# Fitting a nanobody to an archaeal protein adenylyltransferase

This site on an archaeal protein adenylyltransferase poses a mixed chemical problem. Greasy helical surfaces lie close to positively charged lysines and negatively charged aspartates, so a binder has to cover hydrophobic side chains while leaving each charge with either water or a suitable partner. Our binder is a nanobody, altered in rounds of swaps chosen by a script. All structures and binding effects here come from computation, with nothing measured at the bench.

Target sequence: MNKRKIAEKFSKSLDYPGIERVILFGSVARREDKEDSDIDLLIISANKIEAKNEVMRKVTDVLLETGIYVSAKVISPDEFERLQNTHFISQVKKEGVPIG

Starting nanobody: QVQLVESGGGSVQAGGSLRLSCAASGTTLSIYIVGWFRQAPGKEREGVAALNGGDGSTYYADSVKGRFTVSLDNAKNTVYLQMNSLKPEDTALYYCAAFLIDDDAGDDGDYPRYWGQGTQVTVSA

Residues are numbered sequentially along each chain, without an antibody numbering scheme. At the start, the nanobody's Ile33, Phe37, Ala50 and Tyr59 meet the target's helical stretch from Met56 to Leu64. Its long third binding loop, CDR3, also reaches target Tyr69, Lys73, Phe88 and Asp38. Each round is built on the running best and compared with it, beginning with this design.

1. I33Y, in CDR1, greatly reduces predicted binding. The original isoleucine rests against target Met56, a natural pairing of hydrophobic side chains, whereas the tyrosine variant cannot be placed reliably on the target. A large, rigid ring may simply not fit there, though there is no trustworthy structure to confirm it. Ile33 stays.

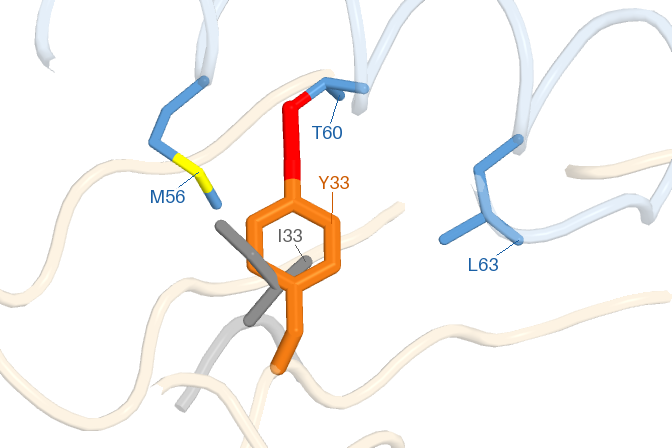
I33Y, with the old side chain in gray, the new one in orange, and target Met56, Thr60 and Leu63 in blue. In every panel, a dashed line is a polar contact in that particular model; the text counts only contacts that most of the models share.

2. Y59H, in CDR2, leaves predicted binding essentially unchanged. Tyrosine lies against target Arg57 and Thr60, and the smaller histidine keeps only Thr60. This suggests that reaching Arg57 is worth little. The swap is not adopted.

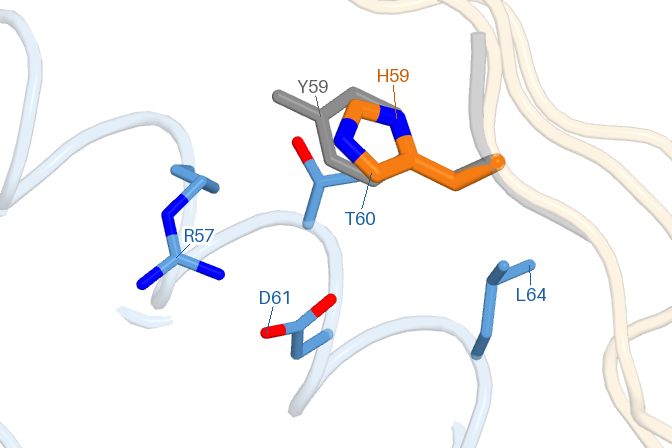
Y59H beside target Arg57, Thr60, Asp61 and Leu64.

3. With F99E/R113Y in CDR3, the design underperforms badly in silico and is discarded. Binder Phe99 had nestled against target Leu63 and Tyr69, while binder Arg113 made a salt bridge to Asp38 and a hydrogen bond to the Asp36 backbone. The variant has no dependable bound structure. Putting charge on a greasy patch and removing a charge pair could both be costly, but their effects cannot be separated.

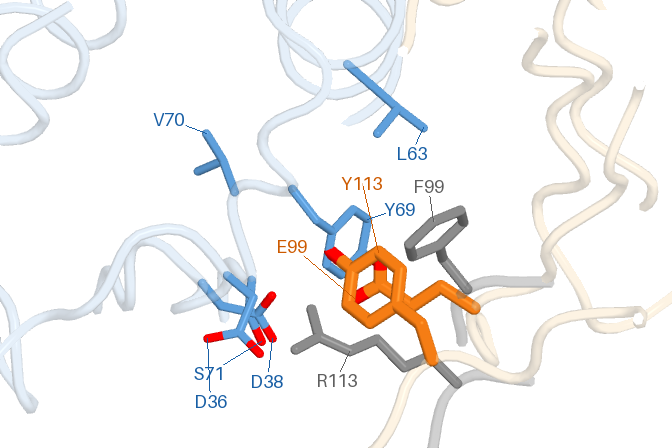
F99E/R113Y laid onto the earlier design's pose, near target Asp36, Asp38, Leu63 and Tyr69.

4. G106T, in CDR3, improves predicted binding and becomes the running best. Glycine and threonine both just graze target Phe88, so the contacts do not explain the gain. One possibility is that threonine, which allows fewer backbone shapes, steadies the loop.

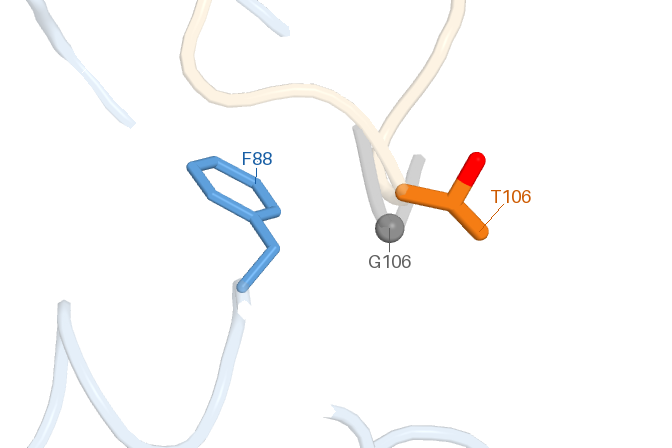
G106T next to target Phe88.

5. D102L, in CDR3, reduces predicted binding. The aspartate sits against target Lys73 and forms a salt bridge with it. Leucine only brushes the strand from Ser71 to Lys73, and neighboring binder Ile101 loses target Met56. Depriving the lysine of a polar partner is a plausible cause, and Asp102 is kept.

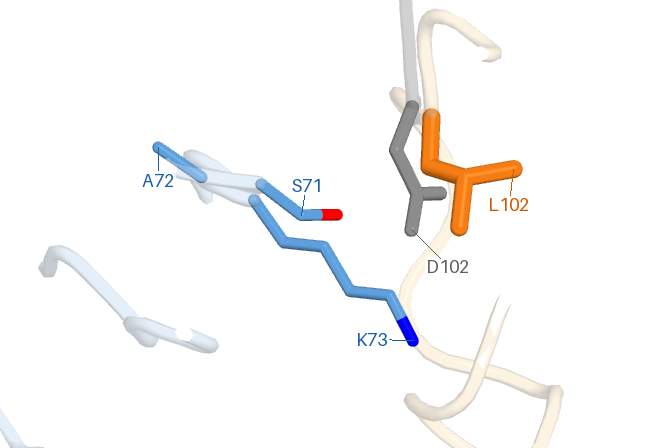
D102L alongside target Ser71, Ala72 and Lys73.

6. Y59P underperforms in silico. Proline shifts this CDR2 position from target Arg57 and Thr60 to Thr60 and Leu64, while binder Ala50 loses its own contact with Leu64. Proline's constrained backbone may distort this part of the nanobody. The running best keeps its tyrosine.

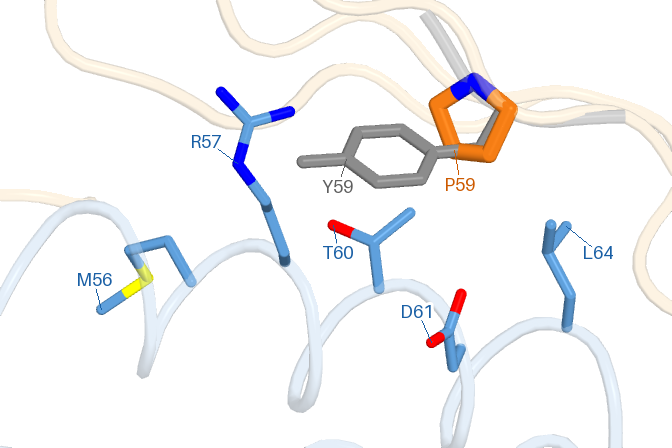
Y59P with target Arg57, Thr60 and Leu64.

7. For A50I/T106E, in CDR2 and CDR3, predicted binding is reduced, and neither swap is kept. Alanine touches target Leu64, while isoleucine also covers Thr60 and Leu63. Glu106 skims target Arg82 and Leu83 instead of Phe88. Elsewhere, binder Asp103 and Arg113 settle against target Lys52 and Asp38, respectively, and binder Tyr59 leaves Arg57. The broader contact brings no net benefit, and either swap could be responsible.

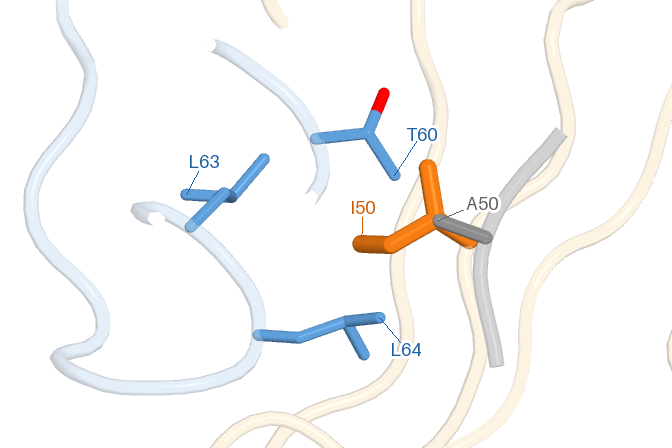
A50I facing target Thr60, Leu63 and Leu64.

8. G109F, in CDR3, underperforms the running best in silico and is dropped. Glycine hardly reaches target Lys73, whereas phenylalanine spreads across Phe25, Asp40, Ser71, Lys73 and Phe88. However, binder Asp107 loses its backbone hydrogen bond to Lys73, and binder Asp108 and Ala50 part from Phe88 and Leu64. The ring seems to make room for itself at the expense of the existing fit.

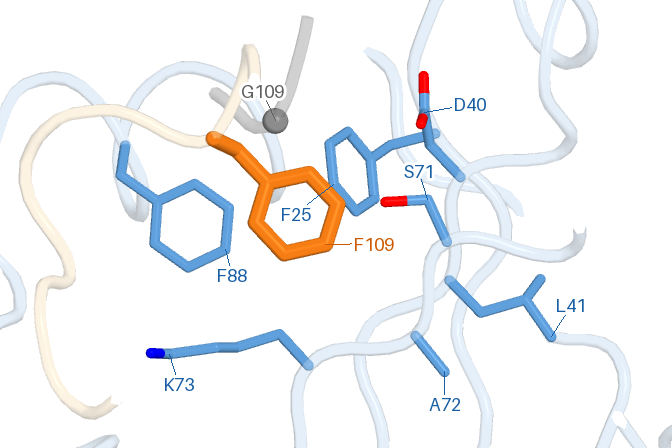
G109F among target Phe25, Asp40, Ser71, Lys73 and Phe88.

9. I101L, also in CDR3, reduces predicted binding. Isoleucine presses on target Met56, but leucine makes only glancing contact with Met56 and Tyr69, although binder Ala105 gains contact with target Phe88. The two side chains are isomers, so the position of the branch probably matters. Ile101 remains.

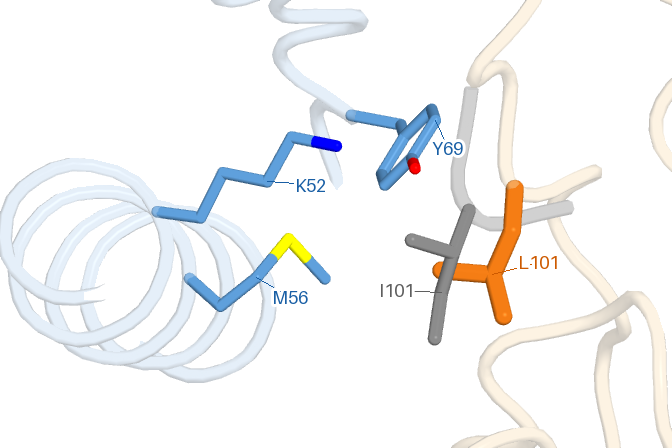
I101L near target Lys52, Met56 and Tyr69.

10. The CDR3 pair D104W/D107F underperforms in silico and is set aside. Both aspartates use their backbones to hydrogen bond with target Lys73. In place of those bonds, Trp104 leans on target Lys73 and Leu83, and Phe107 on Phe25, Phe88 and Gln91, while binder Asp108 loses Phe88. Together, the aromatic rings may draw the loop out of a shape that suits the lysine.

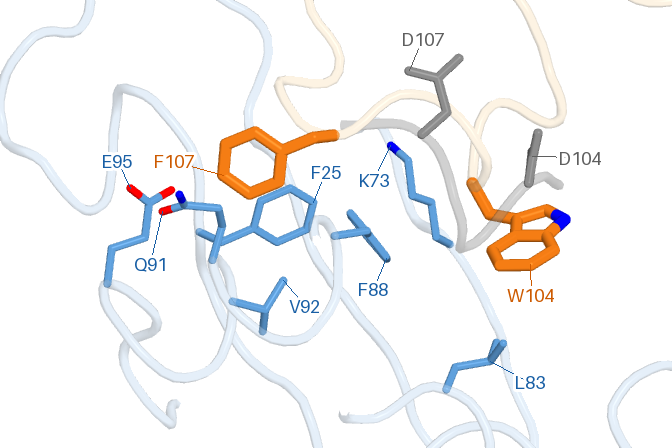
D104W/D107F with target Phe25, Lys73, Leu83, Phe88 and Gln91.

11. After Y59E/D104Q, predicted binding is about the same, so the running best stands. Glu59 keeps target Thr60, gives up Arg57 and comes close to the similarly charged Asp61. Gln104 preserves the backbone hydrogen bond to target Lys73, which needs no particular side chain. Both swaps look tolerable, though opposing effects could be canceling.

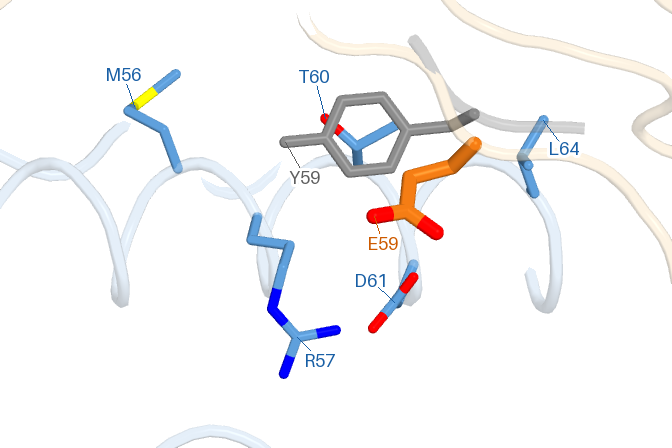
Y59E beside target Arg57, Thr60 and Asp61.

12. Y59G outperforms the running best in silico and is carried forward with G106T. The tyrosine's packing against target Arg57 and Thr60 disappears, leaving glycine in faint contact with Thr60 and Leu64. The contacts offer no clear reason for a gain. Since histidine was neutral and proline unfavorable, extra room or backbone freedom might help the surrounding residues settle.

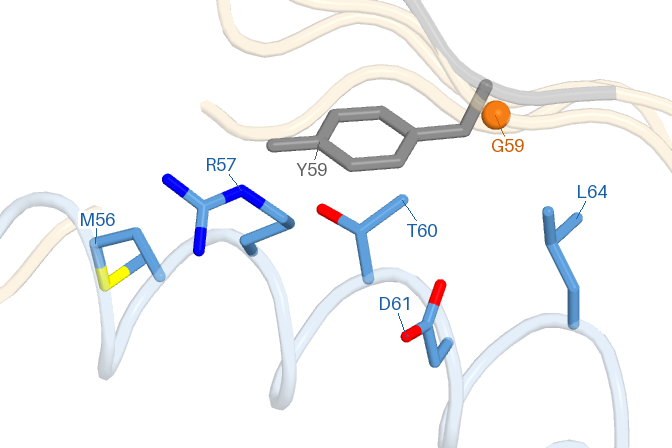
Y59G opposite target Arg57, Thr60 and Leu64.

13. G59Y/D108E reduces predicted binding and is not kept. Tyrosine returns to target Arg57 and Thr60. In CDR3, the longer Glu108 leaves target Phe88 for Phe25, Gly26 and a salt bridge with Arg30. Binder Ile101 loses Met56, and binder Asp104 loses its backbone bond to Lys73. Undoing the previous round could account for the decline, so the glutamate's own effect is uncertain.

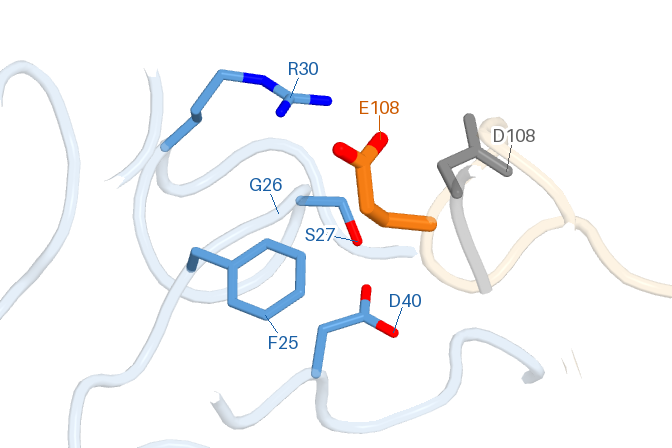
D108E near target Phe25, Gly26 and Arg30, with the old binder laid onto the new pose.

14. With D103L in CDR3, predicted binding is reduced. Aspartate forms a salt bridge with target Lys52, whereas leucine lies against Lys52, Met56 and Ala72 and bonds backbone to backbone with Val74. Binder Asp104 takes over the salt bridge and binder Ala105 meets target Lys73, but the backbones of Asp104 and Asp107 release that lysine. The rearrangement apparently costs more than it returns, and Asp103 stays.

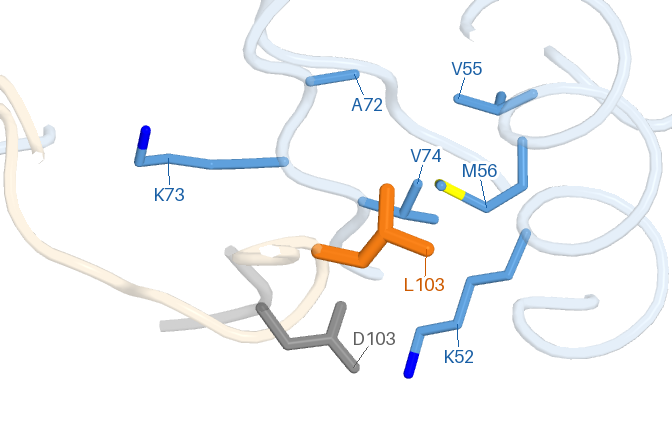
D103L among target Lys52, Met56, Ala72 and Val74.

15. D102L/G109S, both in CDR3, underperforms by a wide margin in silico and is rejected. Asp102 had paired with target Lys73 and made a backbone hydrogen bond to Lys52. Leucine merely skirts Lys52, Ser71 and Ala72. Ser109 grazes Lys73, where glycine had no lasting contact, and binder Asp104 and Asp107 lose their backbone bonds to it. Round 5 makes leucine a suspect, but serine's share is unknown.

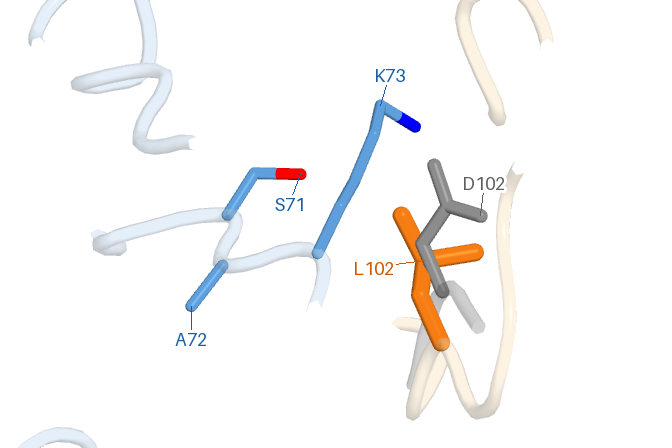
D102L by target Ser71, Ala72 and Lys73.

16. D102S leaves predicted binding roughly unchanged. Serine retains the backbone hydrogen bond to target Lys52 and replaces the Lys73 salt bridge with a hydrogen bond. Set beside the leucine results, this suggests that the position needs a polar partner for the lysine, with a full charge optional. The running best retains aspartate.

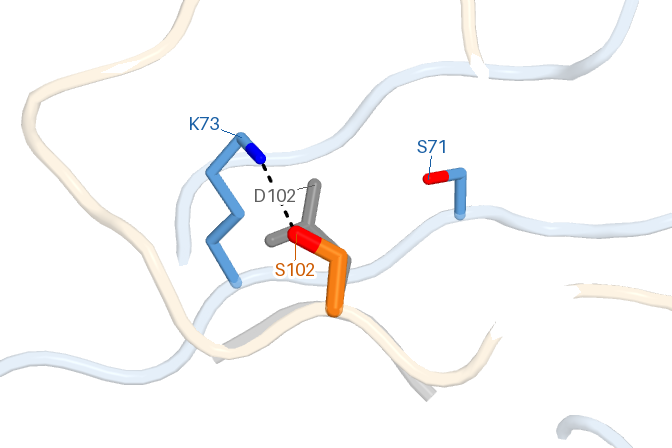
D102S with target Ser71 and Lys73.

17. F99I sharply reduces predicted binding, so Phe99 stays. Isoleucine still touches target Leu63 and Tyr69, as phenylalanine does. Farther along CDR3, however, binder Asp110 now approaches the negatively charged target Asp38 and Asp40, while binder Asp104 and Arg113 lose their hydrogen bonds to Lys73 and Asp36. The flat aromatic ring may position the loop in a way a branched side chain cannot.

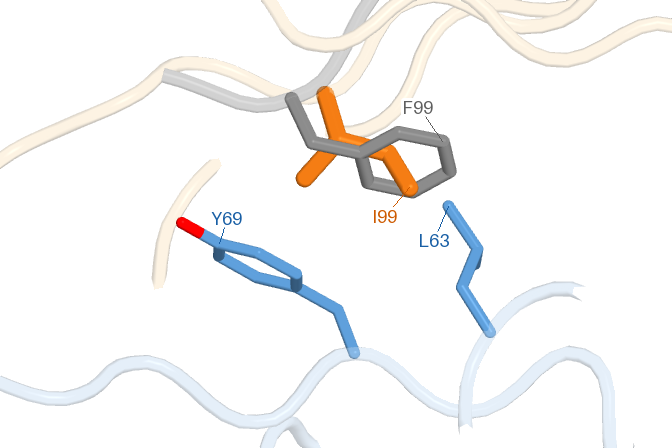
F99I against target Leu63 and Tyr69.

18. A105V/P112K, in CDR3, improves predicted binding and becomes the running best. Alanine only skims the area around target Lys73, Ile75 and Phe88, while valine fits against them. Proline had no consistent partner, but Lys112 forms a salt bridge with target Asp40, despite lying near the positive Lys73. Binder Asp103 gains packing with target Lys52 and a hydrogen bond to the Val74 backbone, while binder Asp107 loses its bond to Lys73. Fuller packing, the new charge pair or both could explain the gain.

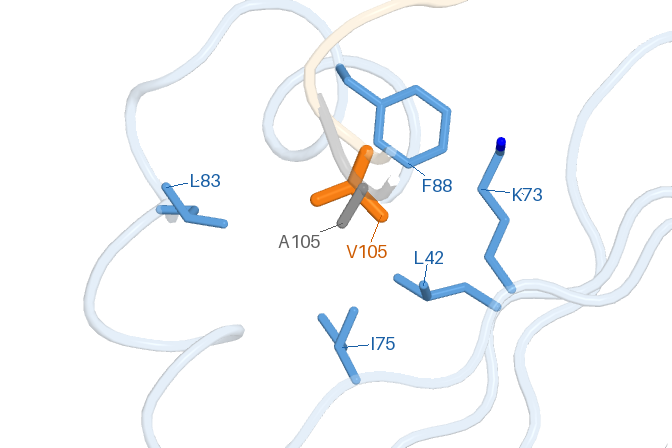
A105V among target Leu42, Lys73, Ile75, Leu83 and Phe88.

The overall best design carries Y59G/A105V/G106T/P112K. It far outperforms the starting nanobody in silico, and its interface is predicted with confidence.

Final sequence: QVQLVESGGGSVQAGGSLRLSCAASGTTLSIYIVGWFRQAPGKEREGVAALNGGDGSTGYADSVKGRFTVSLDNAKNTVYLQMNSLKPEDTALYYCAAFLIDDDVTDDGDYKRYWGQGTQVTVSA

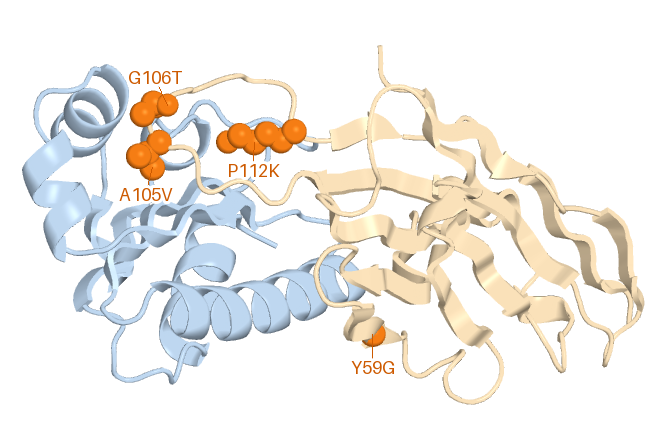
The whole final complex, with the target in pale blue, the binder in pale orange and side chains that differ from the start as orange spheres.

So what does this target want? Around its Met56, Leu63, Leu64 and Tyr69, the predictions favor closely fitted hydrophobic side chains, supplied by binder Ile33, Phe37, Ala50, Phe99 and Ile101, with the Leu100 backbone bonding to Tyr69. Shape appears to count, particularly the aromatic ring at 99 and the isoleucines at 33 and 101. Glycine at 59 and threonine at 106 are also favored, despite making little contact.

Around the target's charges, the predictions favor polar partners: aspartate or serine at binder position 102 for Lys73, Asp103 for Lys52, and Arg113 for Asp38 and the Asp36 backbone. Binder Asp104 adds a backbone bond to Lys73, and Asp108 rests on Phe88. A compact valine at 105, facing target Ile75 and Phe88, is favored together with a lysine at 112, facing Asp40.

The predictions argue against tyrosine at binder position 33, proline at 59, leucine at 102 or 103, and large aromatics at 109 or at 104 and 107 together. Several of these make new contacts while disturbing the loop's hydrogen bonds to target Lys73, so judge any added bulk by what it displaces as well as by what it touches.